# Shaping a nanobody against a cupin domain

Our target is an (S)-ureidoglycine aminohydrolase cupin domain-containing protein from Actinomycetes.

Here is its sequence: MTAVHPIPTDARNIAAMTPSAYVTADTLRAGDPKEHEMIHLSSGDEKFTVGSWRAEPYREYIESYPGDEYTRVLEGSVTLTADDGVSHTFGPGDAFTLTKGWRGEYRVDEPLLKQFAIYVP

And here is our starting nanobody, numbered sequentially along the chain: QWQLVESGGGLVQAGGSLRLSCTASGFTFSDYNMGWYRQTAGNEREWVAFISSSGKTEYADSVKGRFTISRDNAKNTVYLQMNSLKPEDTAVYYCAAKNVKYRTFEHWGQGTPVTVSS

Predicted complex (target, then binder):
């Protein structure tokens, strides 16, 4: 089925979200993300996904990011620190990409709302 | 290949109980988070309950205290115990599986109808 799907960017999005658990005990380093998501598009082959994701403050270490991802931050902040110590912090209105295989610390210091598009080959 | 099969739906009077089951095959059940969703005609699917691969649970406000999700990894089955049913709970109930490692792979069952009469 084909369609045009509006994507809300306001607080109403929160009430329609469902729990998610991408941050596992093996990767978690601090905090409790209490993550929730809303999926806006999943391609027929399930390799491409567009969604919204929320997390409370937490830190995790990612050994290999699962796909190529575009992210737009709507609320809060996220800080990405590579193994060489280089950090980037993104707040509301900022965007960034991560490539498949990226490794480093993913840190949320303020409750995060992001929108993302990810390709998992 | 993979399959999710819901069962246990039916007609019940308000205040009654039903237990839904969803049996999985064709994938490693313990690597998946599981959920129950419901849908009425003309509306989008509504999330109802969630259980992680490690057993952590969460519920929609509309069912909290009345519904209980559980899983039995030895039987590849997730359950939804529905107590104190209301006419508003009338819907087709779907189970869903999402791989804990990947953000994408998502499996859905065909659904089981539940009707709660007043």
């Amino acid at each position: 089925m084909t369609a045009v799907h509006p994507i809300p960017t306001d607080a109403r999005n929160i009430a329609a979200m469902t729990p998610s658990a991408y941050v596992t005990a093996d990767t978690l380093r601090a905090g409790d993300p209490k993550e929730h998501e809303m999926i806006h598009l999943s391609s027929g082959d399930e390799k491409f996904t567009v969604g919204s994701w929320r997390a409370e403050p937490y830190r995790e270490y990612i050994e290999s990011y699962p796909g190529d991802e575009y992210t737009r931050v709507l609320e809060g902040s996220v800080t990405l620190t590579a193994d060489d110590g280089v950090s980037h912090t993104f707040g509301p209105g900022d965007a960034f990409t991560l490539t498949k295989g990226w490794r480093g610390e993913y840190r949320v210091d303020e409750p995060l709302l992001k929108q993302f598009a990810i390709y998992v080959p | 290949q993979w399959q999710l099969v819901e069962s246990g739906g039916g007609l019940v009077q308000a205040g009654g109980s039903l237990r839904l089951s969803c049996t999985a095959s064709g994938f490693t059940f313990s690597d998946y988070n599981m959920g129950w969703y419901r849908q009425t005609a003309g509306n989008e699917r509504e999330w109802v309950a969630f259980i992680s691969s490690s057993g952590k649970t969460e519920y929609a406000d509309s069912v909290k205290g009345r519904f209980t999700i559980s899983r039995d990894n030895a039987k590849n089955t997730v359950y939804l115990q529905m107590n104190s049913l209301k006419p508003e709970d009338t819907a087709v109930y779907y189970c869903a599986a999402k791989n804990v490692k990947y953000r994408t792979f998502e499996h859905w069952g065909q659904g089981t109808p539940v009707t709660v009469s007043s």

Every structure and every verdict on binding comes from a computed prediction, with nothing measured.

## Candidate 1

We begin in the nanobody's CDR3 loop, with Tyr102→Asp + Arg103→Pro + Glu106→Gln. Tyr102 rests on target Val120, and Glu106 grazes target Glu46. Arg103 lies against target Tyr22 and hydrogen-bonds to it through the backbone, but sits near the target's similarly charged Lys114.

The trio is predicted to improve binding and becomes the current lead. Pro103 gives up that bond and nestles against target Tyr22, Pro66 and Ile118, while the other two keep their contacts. Trading repulsion for nonpolar packing may explain the gain, though we cannot separate the changes.

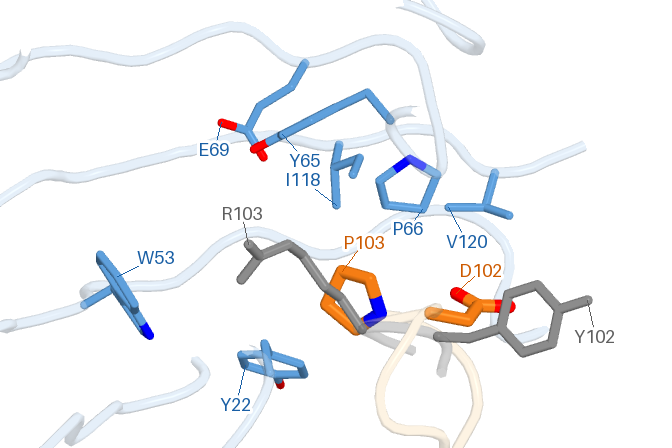
Arg103→Pro and Tyr102→Asp near target Tyr22, Pro66, Ile118 and Val120, with old side chains gray, new ones orange and target residues blue. These views use one predicted model apiece and draw its polar contacts as dashes; a bond that most other predictions lack is treated as absent in the text.

## Candidate 2

Next comes Ser54→Asp + Asp102→Glu + Pro103→Arg. Ser54, in CDR2, has no lasting contact, Asp102 leans on target Val120, and Pro103 occupies the patch we just met.

This is predicted to impair binding, so we keep the current lead. Asp54 only brushes target Ala25, and Glu102 loses its contact. Arg103 finds packing and a backbone hydrogen bond but brings positive charge back beside target Lys114, which may contribute.

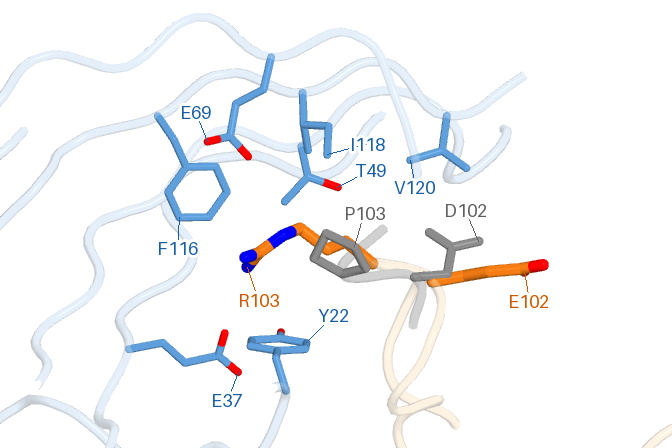
Pro103→Arg and Asp102→Glu near target Tyr22, Thr49, Phe116 and Val120.

## Candidate 3

Now take Pro103→Leu alone, replacing the ring that meets target Tyr22, Pro66 and Ile118.

Leucine is predicted to impair binding severely, and no reliable complex emerges. Being nonpolar is apparently insufficient here. Proline also restricts the backbone, which may hold the loop in shape.

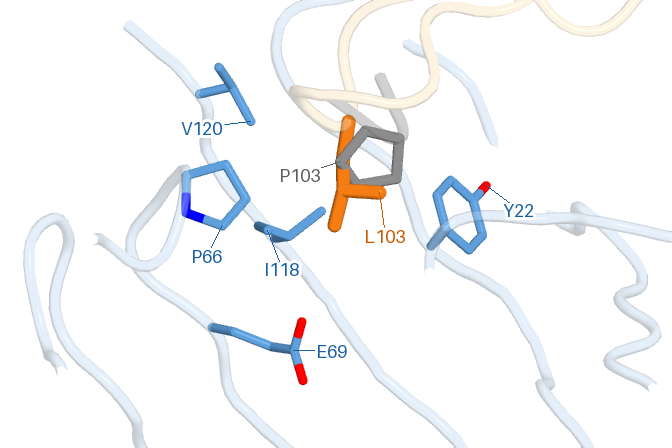
Pro103→Leu beside target Tyr22, Pro66 and Ile118.

## Candidate 4

Consider Ser52→Thr + Lys56→Asn + Asn99→Phe. Ser52 and Asn99 skim target Ala21 and Tyr22 respectively, while Lys56 forms a salt bridge with target Asp32.

The prediction is sharply impaired binding, with the nanobody's placement uncertain. Neutral asparagine cannot preserve the charge pair, making it one suspect among three.

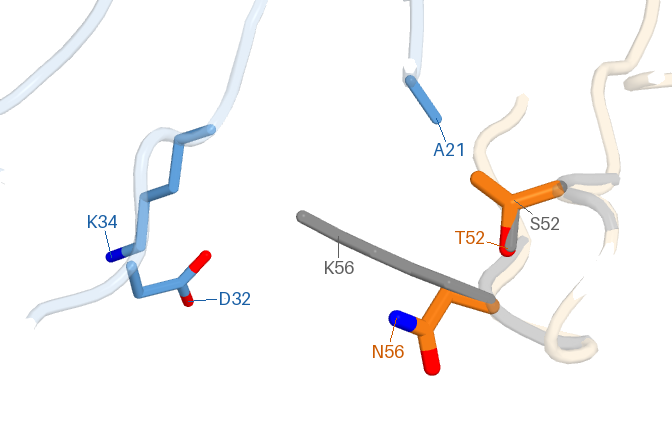
Lys56→Asn and Ser52→Thr, overlaid on the current lead's pose, near target Ala21 and Asp32.

## Candidate 5

What about Pro103→Tyr? An aromatic ring replaces the proline lying against target Tyr22, Pro66 and Ile118.

Tyrosine is predicted to impair binding. It still meets target Tyr22 and Pro66, adding a backbone hydrogen bond to the former, but misses Ile118. Again, compact, constrained proline seems the closer fit.

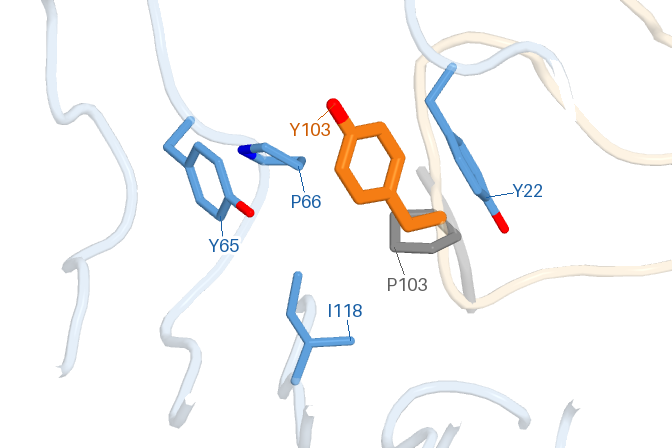
Pro103→Tyr among target Tyr22, Tyr65, Pro66 and Ile118.

## Candidate 6

Here we have Glu58→Trp + Lys98→Met + Val100→Asn. Glu58 touches target Pro19 and hydrogen-bonds to target His36. Lys98 bonds to target Tyr22 and pairs with target Glu37, and Val100 sits on target Thr24.

Together they are predicted to impair binding greatly, leaving no dependable pose. Removing two polar anchors at once is a plausible cause.

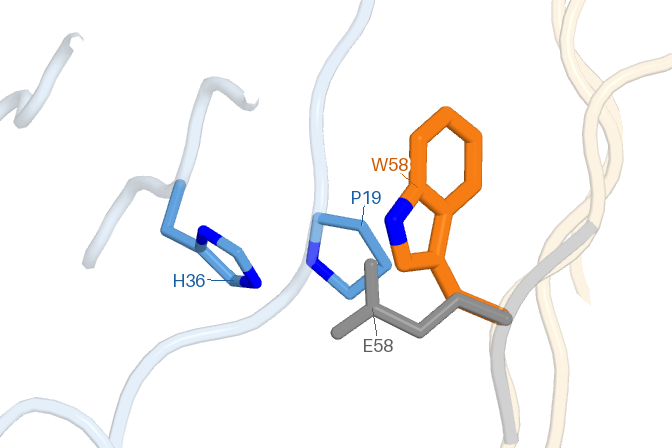
Glu58→Trp, superimposed on the current lead's pose, beside target Pro19 and His36.

## Candidate 7

Now try Phe50→Arg + Val100→Phe + Thr104→Asn. Phe50 covers target Pro19 and Ser20, and Val100 meets target Thr24. Thr104 hydrogen-bonds to the target's Glu46 backbone while fitting against its Lys47, Phe48, Thr49 and Val120.

Predicted binding is badly impaired, and we get no trustworthy structure. Putting charge on an aromatic packing site could be responsible, as could disturbing the threonine.

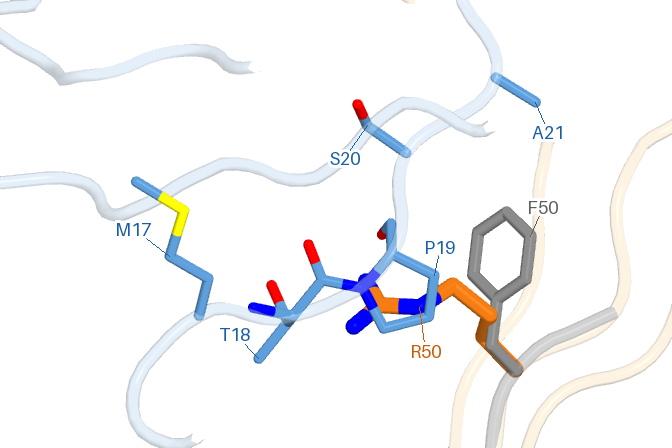
Phe50→Arg, placed in the current lead's pose, along target Met17 through Ala21.

## Candidate 8

Thr104→Trp changes only that threonine, with its bond to the target's Glu46 backbone and its close packing.

This alone is predicted to impair binding drastically. We have no convincing pose to inspect, but a site that suits threonine probably lacks room for tryptophan.

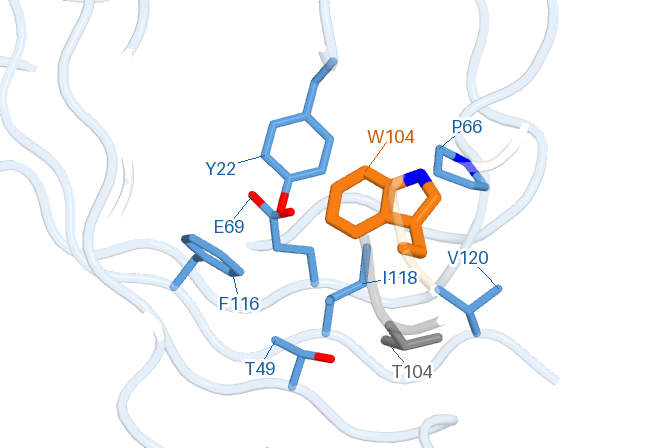
Thr104→Trp near target Thr49, Phe116, Ile118 and Val120.

## Candidate 9

We turn to Ser52→Pro + Pro103→Met + Thr104→Ser. Ser52 grazes target Ala21, while Pro103 and Thr104 cover the target's surface around Tyr22 and Thr49.

The combination is predicted to impair binding heavily, and its placement is unresolved. Serine keeps threonine's hydroxyl but lacks its methyl, and methionine lacks proline's rigidity. Either loss could matter, as could constraining CDR2.

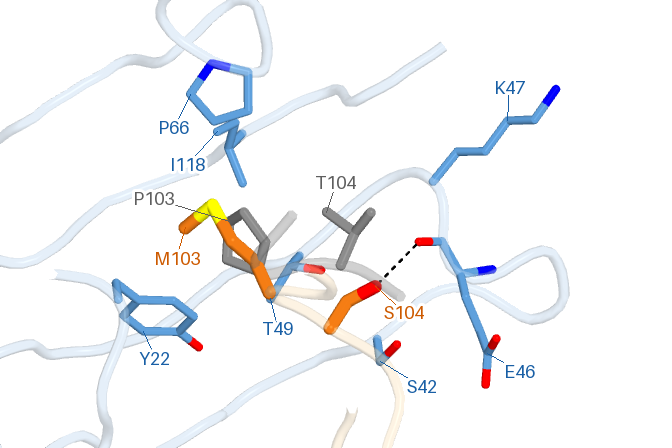
Thr104→Ser and Pro103→Met near target Tyr22, Glu46, Thr49 and Pro66.

## Candidate 10

Take Lys98→Arg + Val100→Pro + Pro103→Arg. Lys98 engages target Tyr22 and Glu37, Val100 touches target Thr24, and Pro103 fills its nonpolar patch.

Strongly impaired binding is the prediction, without a credible pose. Arg103 also featured in Candidate 2's setback, but we cannot assign blame to any single change.

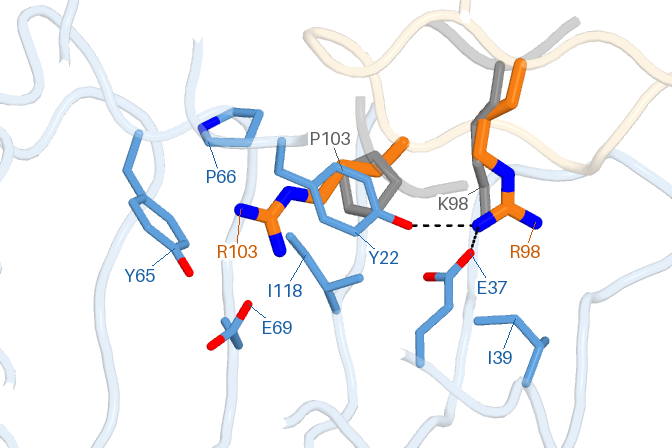
Pro103→Arg and Lys98→Arg near target Tyr22, Glu37 and Pro66.

## Candidate 11

Our current lead is still Candidate 1. Phe105→Lys replaces a CDR3 ring that lies against target Glu46.

Lysine is predicted to improve binding substantially, and we carry it forward. Lys105 hydrogen-bonds to the target's Glu46 backbone, and binder Gln106 gains a bond to target Ser42. Meanwhile, binder Lys98 releases target Tyr22, and binder Glu58 loses its packing against target His36. A positively charged hydrogen-bond donor probably suits this acidic spot better than a phenyl ring.

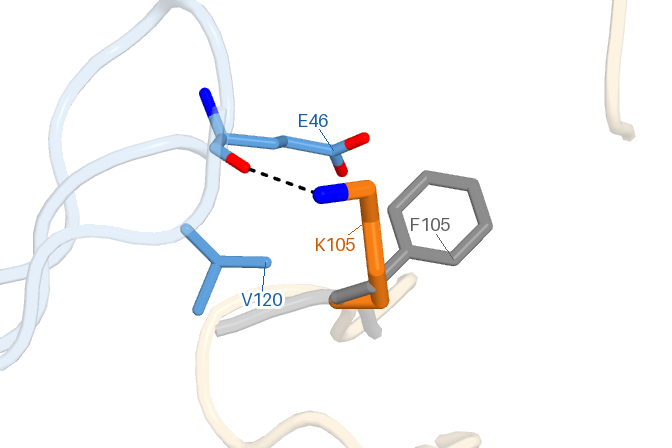
Phe105→Lys beside target Glu46 and Val120.

## Candidate 12

Now we look at Val100→Pro by itself. In the current lead, this valine only skims target Ala21 and Tyr22.

Proline is predicted to improve binding, giving us a new lead. It settles against target Tyr22 and Thr24. Binder Lys98 regains its bond to target Tyr22, and binder Glu58 and Pro103 recover packing, although Asp102 and Gln106 each lose a contact. A stiffer loop may be the reason. Notice that Candidate 10 concealed this useful change.

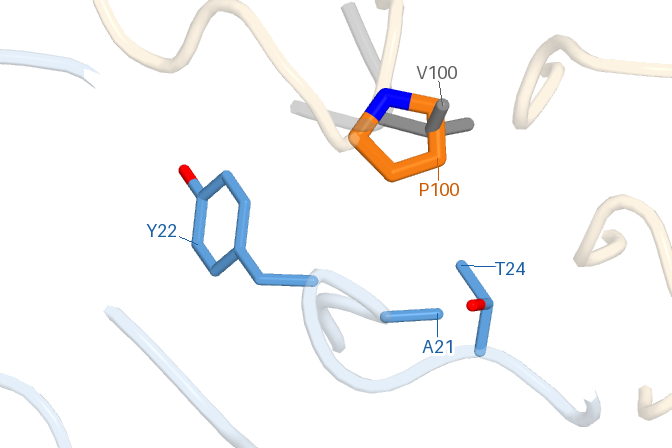
Val100→Pro beside target Ala21, Tyr22 and Thr24.

## Candidate 13

Next is Asn33→Tyr + Ser52→Tyr + Lys101→Asn. Asn33, in CDR1, hydrogen-bonds to the target's Ala21 backbone. Ser52 brushes that same alanine, and Lys101 grazes target Pro66.

These changes are predicted to impair binding severely, with no reliable arrangement of the partners. Two bulky rings may crowd the target around Ala21.

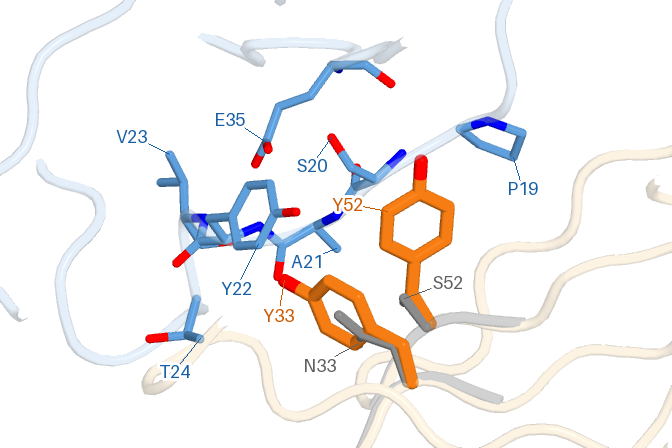
Asn33→Tyr and Ser52→Tyr, overlaid on the current lead's pose, along target Pro19 through Thr24.

## Candidate 14

Consider Phe50→Trp + Lys98→Thr + Gln106→Arg. Phe50 spans target Pro19 through Ala21, Lys98 holds target Tyr22 and Glu37, and Gln106 lightly meets target Glu46.

Binding is predicted to be greatly impaired. Trp50 keeps the packing and bonds to the target's Pro19 backbone. Thr98 disengages, while Arg106 takes over its former partners. Elsewhere, binder Asn33 loses its hydrogen bond, and binder Glu58 and Pro100 lose some packing. Perhaps rebuilding the salt bridge from another position shifts the whole fit.

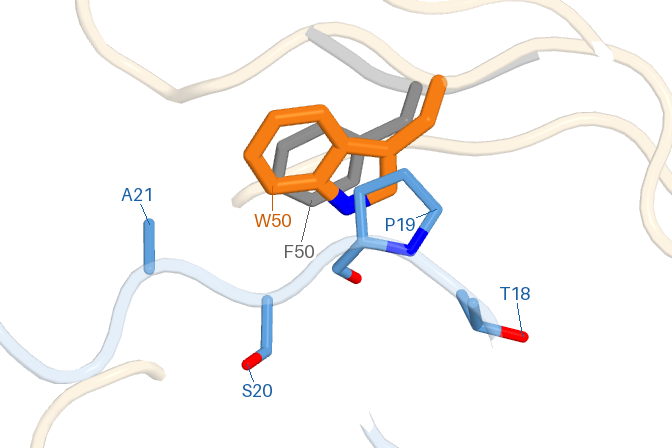
Phe50→Trp against target Thr18 through Ala21.

## Candidate 15

Here is Ser52→Tyr + Lys105→Tyr + Gln106→Arg. Ser52 and Gln106 make glancing contacts with target Ala21 and Glu46, while Lys105 now bonds to the target's backbone at both Glu46 and Val120.

The set is predicted to impair binding sharply, and the pose is uncertain. Losing lysine's bonds could explain it, though both other changes also appeared in earlier setbacks.

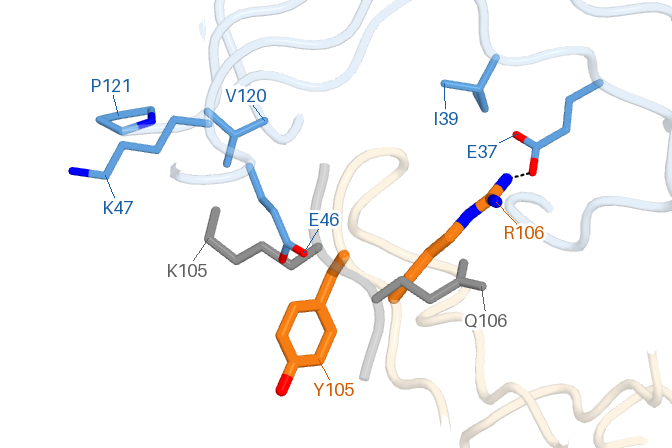
Lys105→Tyr and Gln106→Arg near target Glu37, Glu46 and Val120.

## Candidate 16

Ser53→Val + Ser54→Asp + Gly55→Asp rewrites a stretch of CDR2 with no persistent hold on the target.

This is predicted to improve binding and becomes the current lead. Val53 rests on target Thr24, Asp54 meets target Ala25 and bonds to its backbone, and Asp55 stays free. Binder Gln106 gains a backbone bond to target Glu46, while binder Pro103 leaves target Ile118. The wider footprint probably helps, but the credit belongs to the group.

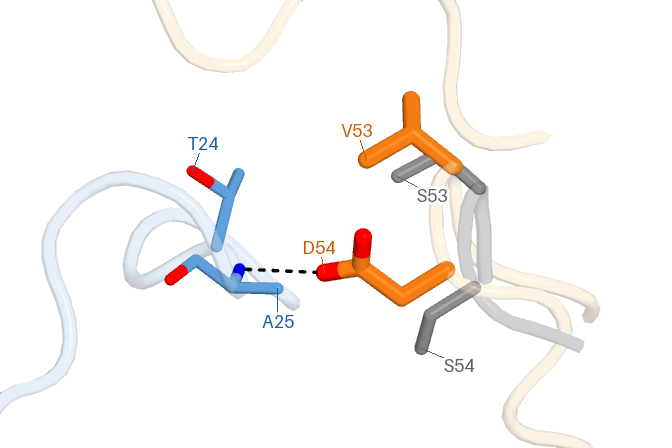
Ser54→Asp and Ser53→Val beside target Thr24 and Ala25.

## What this target wants

Candidate 16 is our best overall, combining its changes with those of Candidates 1, 11 and 12. It is predicted to improve binding greatly over the start, with a confidently modelled interface.

Here is its sequence: QWQLVESGGGLVQAGGSLRLSCTASGFTFSDYNMGWYRQTAGNEREWVAFISVDDKTEYADSVKGRFTISRDNAKNTVYLQMNSLKPEDTAVYYCAAKNPKDPTKQHWGQGTPVTVSS

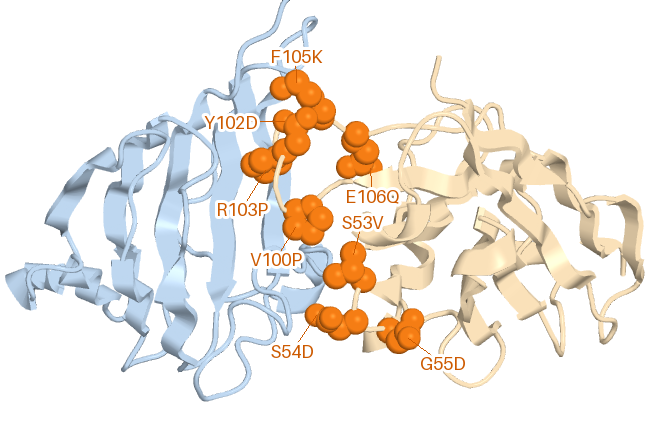
The final complex, with the target pale blue, the binder pale orange and side chains that differ from the start as orange spheres.

So what do the predictions favor? Over the target's Thr18 to Ala21 loop, they favor keeping the binder's aromatic Trp47 and Phe50 and its small, hydrogen-bonding Asn33. Binder Lys56, Glu58 and Lys98 supply polar partners for target Asp32, His36 and Glu37 respectively. None of these was changed alone, so their importance is inferred.

In the binder's CDR3, the evidence is more direct: prolines at 100 and 103 against target Tyr22, compact threonine at 104, and lysine at 105 reaching the target's backbone. In CDR2, nonpolar Val53 and hydrogen-bonding Asp54 appear to extend the interface usefully.

The predictions discourage replacing binder Pro103 or putting bulk at 104. More tentatively, they warn against crowding target Ala21, placing positive charge near target Lys114, and removing the lysines that form the salt bridges.